Interviewer: The surface this minibinder covers is a mostly helical face of an HPt domain-containing protein from Bacillota, with leucines and aromatics flanked by polar and acidic residues.

The target is: MVKRKMDIEAALSHLGGSKPLFDTLISGFYNQYSHVDDDIKKLLVTGNQEDARLLAHSIKGLSGNLGATELVEKSKALEVAIESDLNTKASDLKAFSKALNEVLEEIVRLLDEVDDAYEEWT

The starting binder is: MSEKERRRKRREKKFGPIPPRRNSIVQLPKFFEEFLEALREYIKEIAESGNGNKEELRRAGKIIRFIFRIVFKMARAAAIRARAEERAQ

The two are predicted to dock like this:
Amino acid sequence: MVKRKMDIEAALSHLGGSKPLFDTLISGFYNQYSHVDDDIKKLLVTGNQEDARLLAHSIKGLSGNLGATELVEKSKALEVAIESDLNTKASDLKAFSKALNEVLEEIVRLLDEVDDAYEEWT
Amino acid sequence: MSEKERRRKRREKKFGPIPPRRNSIVQLPKFFEEFLEALREYIKEIAESGNGNKEELRRAGKIIRFIFRIVFKMARAAAIRARAEERAQ
């Protein structure tokens, strides 16, 4: 049995049960943050640790709104690792990226249920 | 084949295709338009399903505020990325 990476029922409940609002938010998350792990890595490599921390913090909050508990945990761990003024562990970023990709994959499945017509026109 | 391309192919093989990423700067106005349309539909459903009583309006208000907090987080994260790109110039 495949373990779900998003508590869709909880996320929908917070949005008043509105499928259009939910679909808009997951589409927006995908369109803007599908490569955010690379963005965080670039910020760390260029010495912009506070911006990297703030970006991880934002993903933590957004993940909670989407019901993506594991991504919340990995975002928090990554934020703490950046804030600790130690070298950010490759394992924290790798775990964040894995959790992110699992959420993105779930979003693709959800969008395929809704956006078949849009995808065929492009 | 680049490392980024290999990573994408592994993801697609394991989980299926992912729609192409859109440029986030160009997509923010489109995202807000889609969001406002979805919000308009939600408000219309509330108005049509209820008699406009105060309890339904209070609940709708809480949901609207929750949604705007989400939108704010998305906009803030996008601004962080844009600021970082300007400094790299």

How are mutations to the binder assessed?

Designer: Each round is compared with the best design so far, the reference. All structures and effects on binding are computed, not measured.

Interviewer: We begin with I63V. Ile63, on binder helix 3, touches target Leu15 and Gly16.

Designer: It outperforms the start in silico and becomes the reference. Valine keeps Leu15 but leaves Gly16, so a shorter hydrophobic side chain may fit more comfortably.

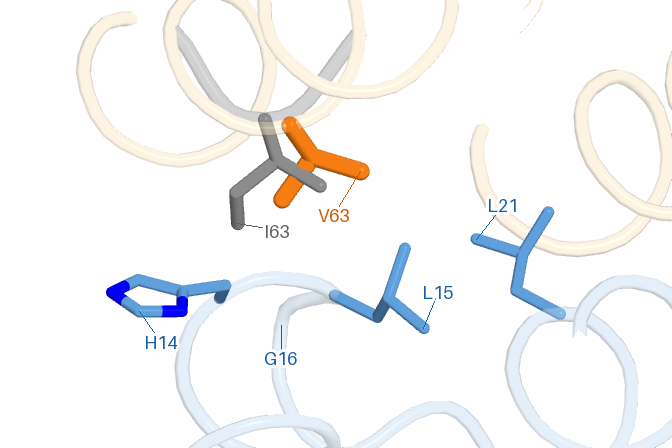
I63V near target Leu15 and Gly16, with the old side chain gray, the new one orange and target residues blue. The close-ups each come from a single predicted structure, whose polar contacts are dashed; the description keeps to bonds found in a majority of the models.

Interviewer: What about F15P, at a loop position without stable target contact?

Designer: It ranks about level and is not kept. Proline makes no contact either, and new salt bridges elsewhere, to target Asp115 and Glu119, bring no evident benefit.

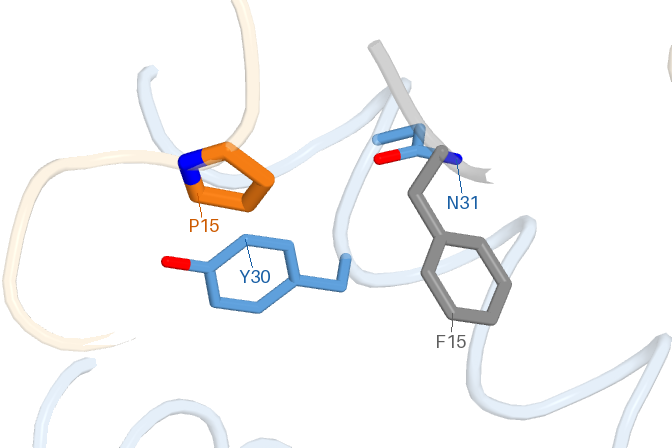
F15P near target Tyr30 and Asn31, with the old binder overlaid on the new pose.

Interviewer: And F66D with I80F? Phe66 lies against target His14, Leu15 and Asn65, and Ile80 against Asp51 and Leu54.

Designer: The pair ranks lower and is dropped. No reliable binding arrangement emerges, so the contacts cannot say which mutation is responsible.

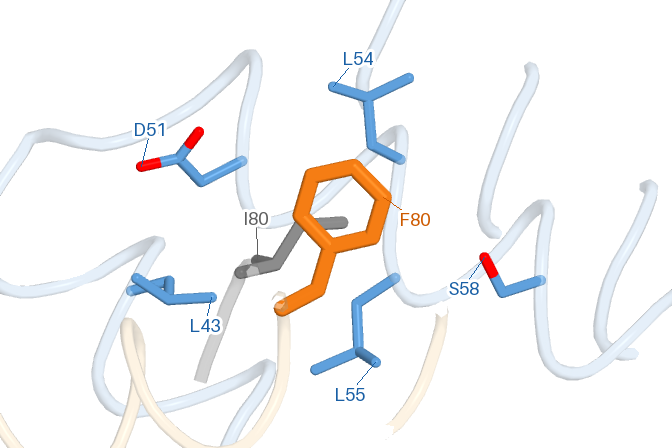
I80F near target Asp51, Leu54 and Leu55.

Interviewer: Next is K73Q, where the lysine rests on target Gly61 and Leu62.

Designer: It is predicted to be tolerated, leaving the reference unchanged. Glutamine keeps both contacts and hydrogen-bonds to target Asn65 and the Leu62 backbone. Binder Phe35 loses target Leu25, perhaps offsetting that.

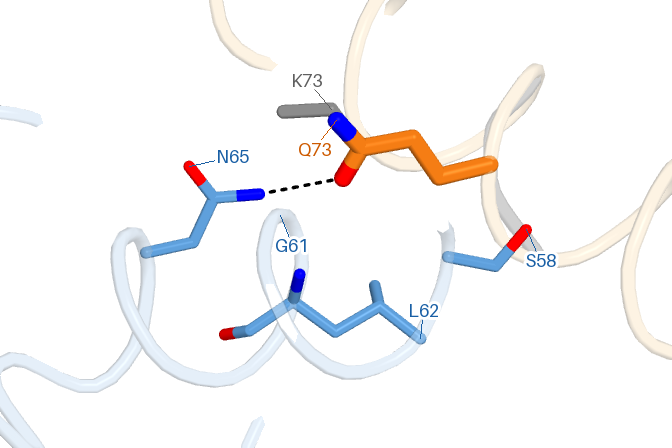
K73Q near target Gly61, Leu62 and Asn65.

Interviewer: How does I25V fare? This loop isoleucine has no lasting contact.

Designer: The ranking holds steady, so isoleucine stays. Valine also remains clear of the target, although binder Lys73 gains a hydrogen bond to target Asn65.

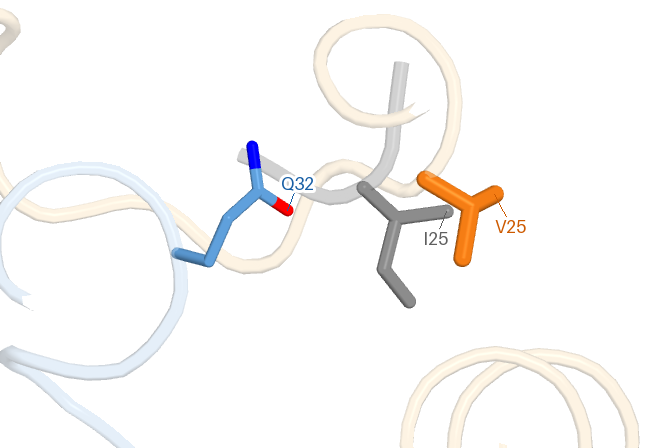
I25V near target Gln32.

Interviewer: Now K14W with F66Y. Lys14 has no stable partner, while Phe66 meets target His14, Leu15 and Asn65.

Designer: The modelled interface improves, and both enter the reference. Tyrosine preserves the ring's packing and adds a hydrogen bond to Asn65. Trp14 reaches target Leu111, Asp112 and Asp115, and its loop neighbours gain contacts too. Either mutation could contribute.

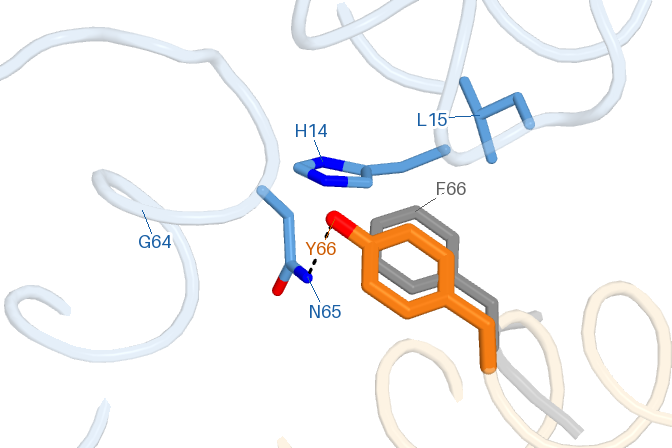
F66Y near target His14, Leu15 and Asn65.

Interviewer: Then W14K reverses that tryptophan, alongside A88Q, where the alanine has no regular contact.

Designer: The predicted effect is neutral, and neither is kept. The tryptophan's contacts vanish, and Gln88 only grazes target Lys42. That suggests Tyr66 supplied the previous gain, though A88Q clouds the comparison.

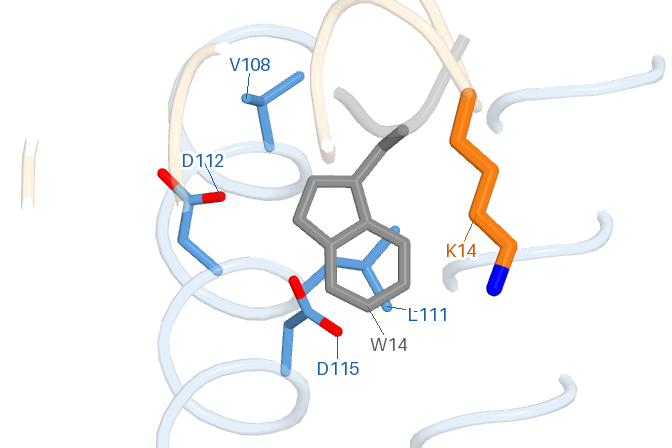
W14K near target Leu111, Asp112 and Asp115.

Interviewer: Consider E3R, F15P, Q27T and A38D. Glu3 is away from the interface. Phe15 now touches target Tyr30, Val108 and Leu111, Gln27 brushes Asn31 and Gln32, and Ala38 sits on Pro20 and Leu21.

Designer: The combination is predicted to be advantageous, and all four carry forward. Asp38 retains alanine's contacts and hydrogen-bonds to target Thr24. Arg3 and Pro15 have no steady partners, and Thr27 only skims target Gln32. The binder repositions: its Val26 backbone bonds to Gln32, its Phe31 reaches target Leu25, and its Trp14 leaves target Leu111. Closer engagement around Thr24 may help, but no mutation can be singled out.

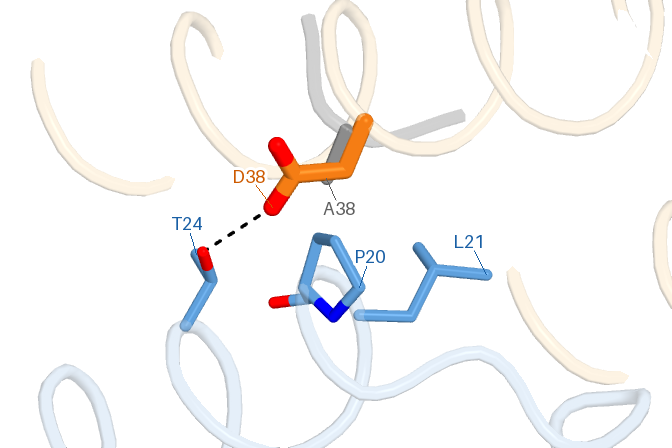
A38D near target Pro20, Leu21 and Thr24.

Interviewer: What of R7K, V26F, A77L and R87I? Arg7 has no stable contact, Val26 has that backbone bond, Ala77 touches target Tyr33, and Arg87 bonds to target Asn48 and pairs with Asp51.

Designer: The modelled interface deteriorates sharply, and the set is discarded. The pose moves, Phe26 loses its bond, and Ile87 merely rests on target Thr46 and Asn48. Lys7 reaches target Asp112 and Asp116, while Leu77 adds Leu55, Ser58 and Leu62. Plausibly, this extra packing cannot replace the lost polar bonds.

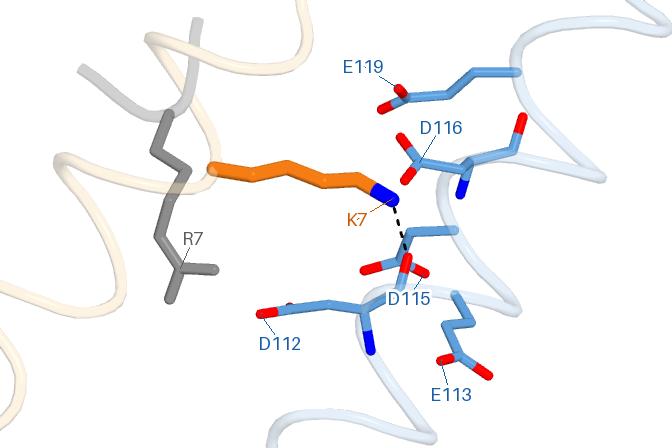
R7K near target Asp112 and Asp116, with the old binder overlaid on the new pose.

Interviewer: And W14K alone, now that Trp14 has no stable contact?

Designer: It ranks much the same, so tryptophan remains. The pose shifts, but lysine finds no partner either. This position appears dispensable for binding in the model.

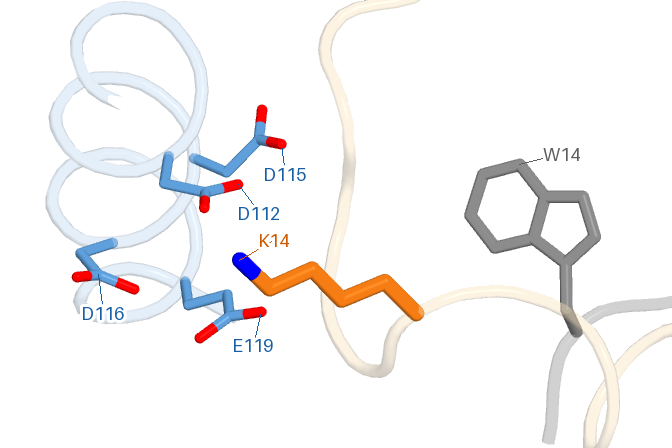
W14K near target Asp112 and Asp115, with the old binder overlaid on the new pose.

Interviewer: Take R21P, V63T, Y66V and R87A. Arg21 has no steady partner. Val63 touches target Leu15, Tyr66 covers His14 and Leu15 and bonds to Asn65, and Arg87 holds Asn48 and Asp51.

Designer: This design underperforms in silico and is set aside. In a shifted pose, Pro21 meets target Tyr30 and Leu111, and Thr63 touches Leu15 and Gly16. Val66 hardly reaches its neighbours, and Ala87 contacts only target Thr46. Shortening these two side chains removes their polar bonds, a likely cost.

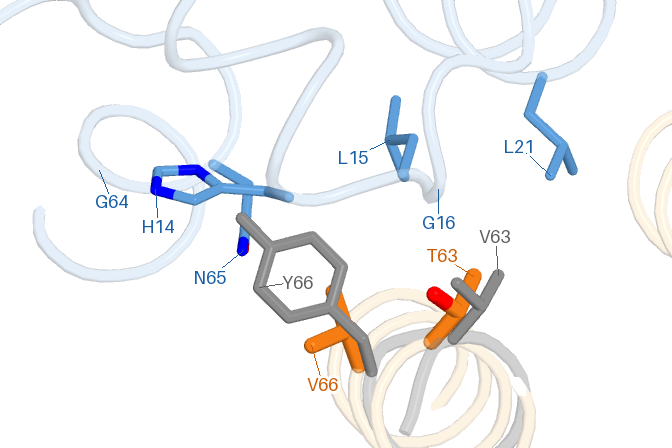
Y66V and V63T near target His14, Leu15, Gly16 and Asn65.

Interviewer: Y66V also comes with D38P, Y42H and S49A. Tyr66 is as before, Asp38 touches target Pro20 and Leu21 and bonds to Thr24, Tyr42 touches target Gly16, and Ser49 has no stable contact.

Designer: They are predicted to be severely damaging together, so the reference stands. The binder moves, with Pro38 and Val66 making only glancing contact. His42 takes over Pro20, Leu21 and the Thr24 bond, while Ala49 stays unengaged. Proline lacks a backbone NH and may distort helix 2, though the blame cannot be divided.

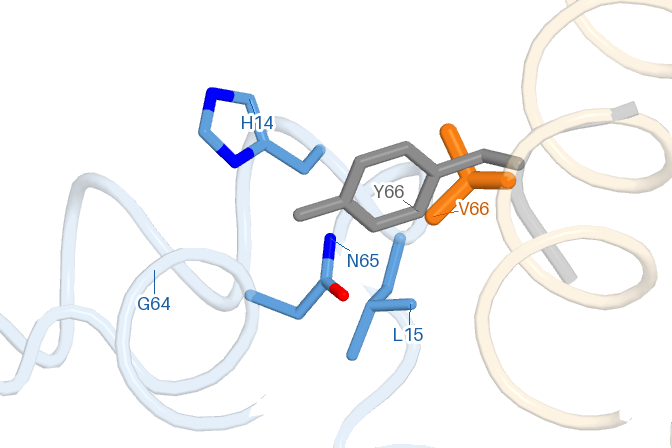
Y66V near target His14, Leu15 and Asn65.

Interviewer: How about I25S with M74W? Ile25 now touches target Ser27. Met74 nestles among target Gln32, Tyr33 and Leu62, with a backbone bond to Tyr33.

Designer: That pair ranks lower and is not adopted. Ser25 loses contact. Trp74 additionally reaches target Leu25, Gly28 and Phe29, but loses Gln32 and the backbone bond as the pose changes. The rigid ring may be too bulky where flexible methionine fits, although I25S could contribute.

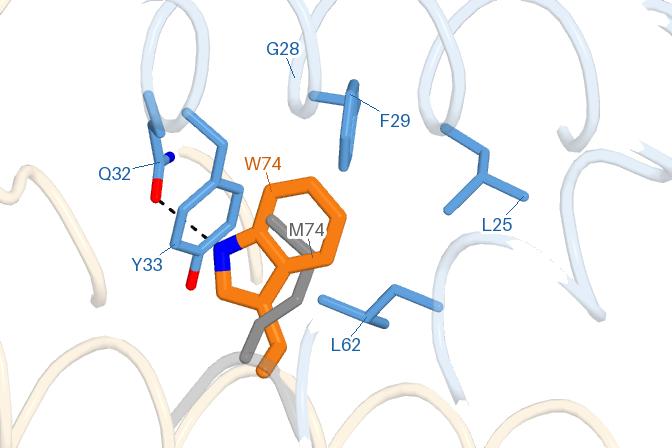
M74W near target Leu25, Phe29, Tyr33 and Leu62.

Interviewer: Then A77D, replacing the alanine against target Tyr33?

Designer: It is predicted to be tolerated, with no gain to carry forward. Aspartate hydrogen-bonds to target Tyr33 and Ser58 and touches Leu55. As the binder shifts, its Lys73 loses the Asn65 bond and its Met74 leaves Leu62, so gains and losses may cancel.

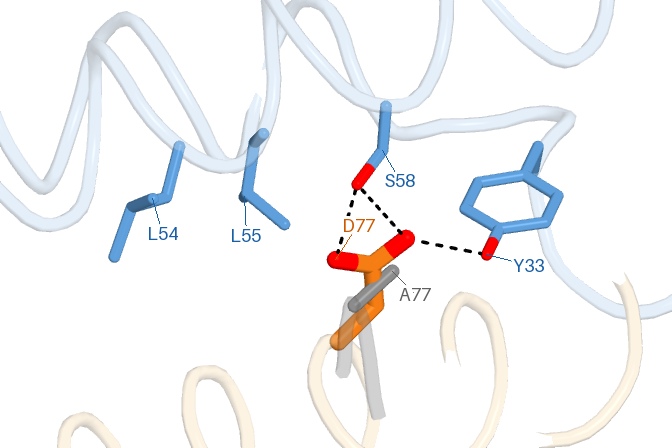
A77D near target Tyr33, Leu55 and Ser58.

Interviewer: And Y66E with I80M? Tyr66 packs and bonds as before, and Ile80 lies on target Asp51, Leu54 and Leu55.

Designer: The ranking is essentially unchanged, as is the reference. The pose adjusts, and methionine preserves isoleucine's contacts. Glutamate gives up the ring's packing but still bonds to target Asn65. It is longer than the aspartate and valine seen earlier, so reaching Asn65 may matter more than aromaticity.

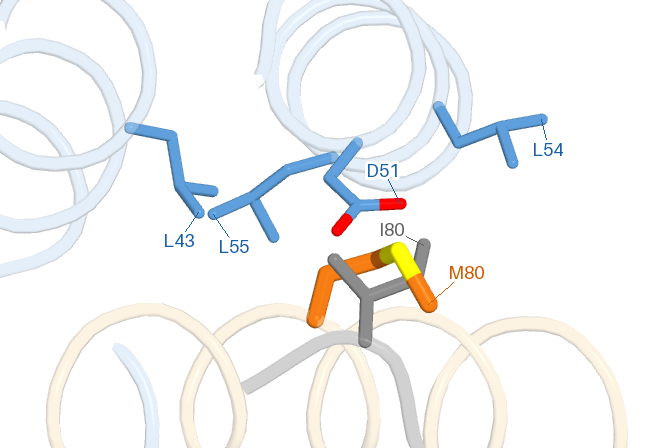
I80M near target Asp51, Leu54 and Leu55.

Interviewer: What does K73Q do on this reference? Lys73 touches target Gly61 and Leu62 and now bonds to Asn65.

Designer: Here it underperforms in silico, so lysine stays. Glutamine keeps the packing but, in a shifted pose, misses Asn65. It made that bond when it was tolerated earlier, suggesting that its effect depends on the surrounding geometry.

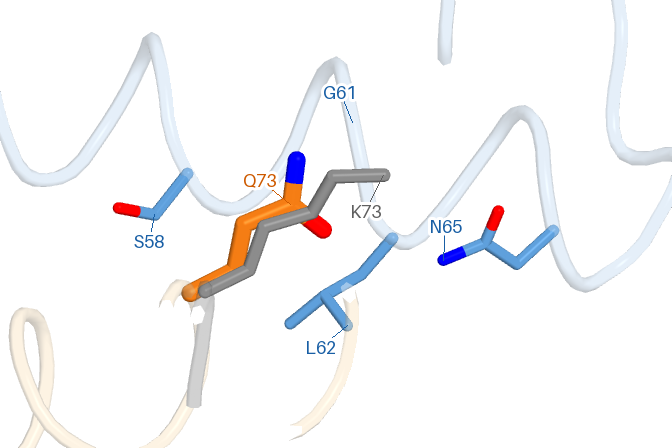
K73Q near target Gly61, Leu62 and Asn65.

Interviewer: Which design comes out best overall?

Designer: The one carrying E3R, K14W, F15P, Q27T, A38D, I63V and F66Y. It ranks far above the start, with a confidently predicted interface.

Its sequence is: MSRKERRRKRREKWPGPIPPRRNSIVTLPKFFEEFLEDLREYIKEIAESGNGNKEELRRAGKVIRYIFRIVFKMARAAAIRARAEERAQ

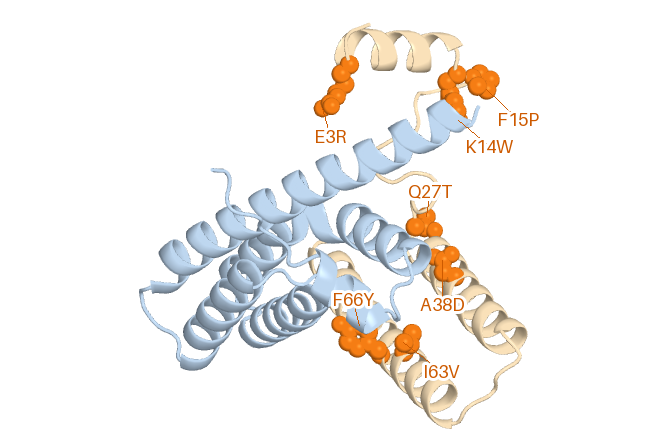
The final complex, with the target pale blue, the binder pale orange and side chains that differ from the start as orange spheres.

Interviewer: So what does this target want from a binder?

Designer: The predictions favor a hydrophobic core with polar anchors around it. Binder Phe31, Phe35, Ile67 and Ile70, none of them varied, cover target Leu21, Thr24 and Leu25. A compact Val63 suits target Leu15, flexible Met74 suits Tyr33 and Leu62, and isoleucine or methionine at binder position 80 covers Leu54 and Leu55.

For anchors, they favor binder Tyr66 and Lys73 bonding to target Asn65, and binder Asp38 bonding to target Thr24. Binder Arg81, Arg83 and Arg87 complement target Asp39 and Asp51. Extra loop contacts near target Leu111 seem to add little.

On the weaker evidence of combined mutations, the things to avoid are short side chains at binder position 66, proline at 38, tryptophan at 74 and giving up the arginine at 87.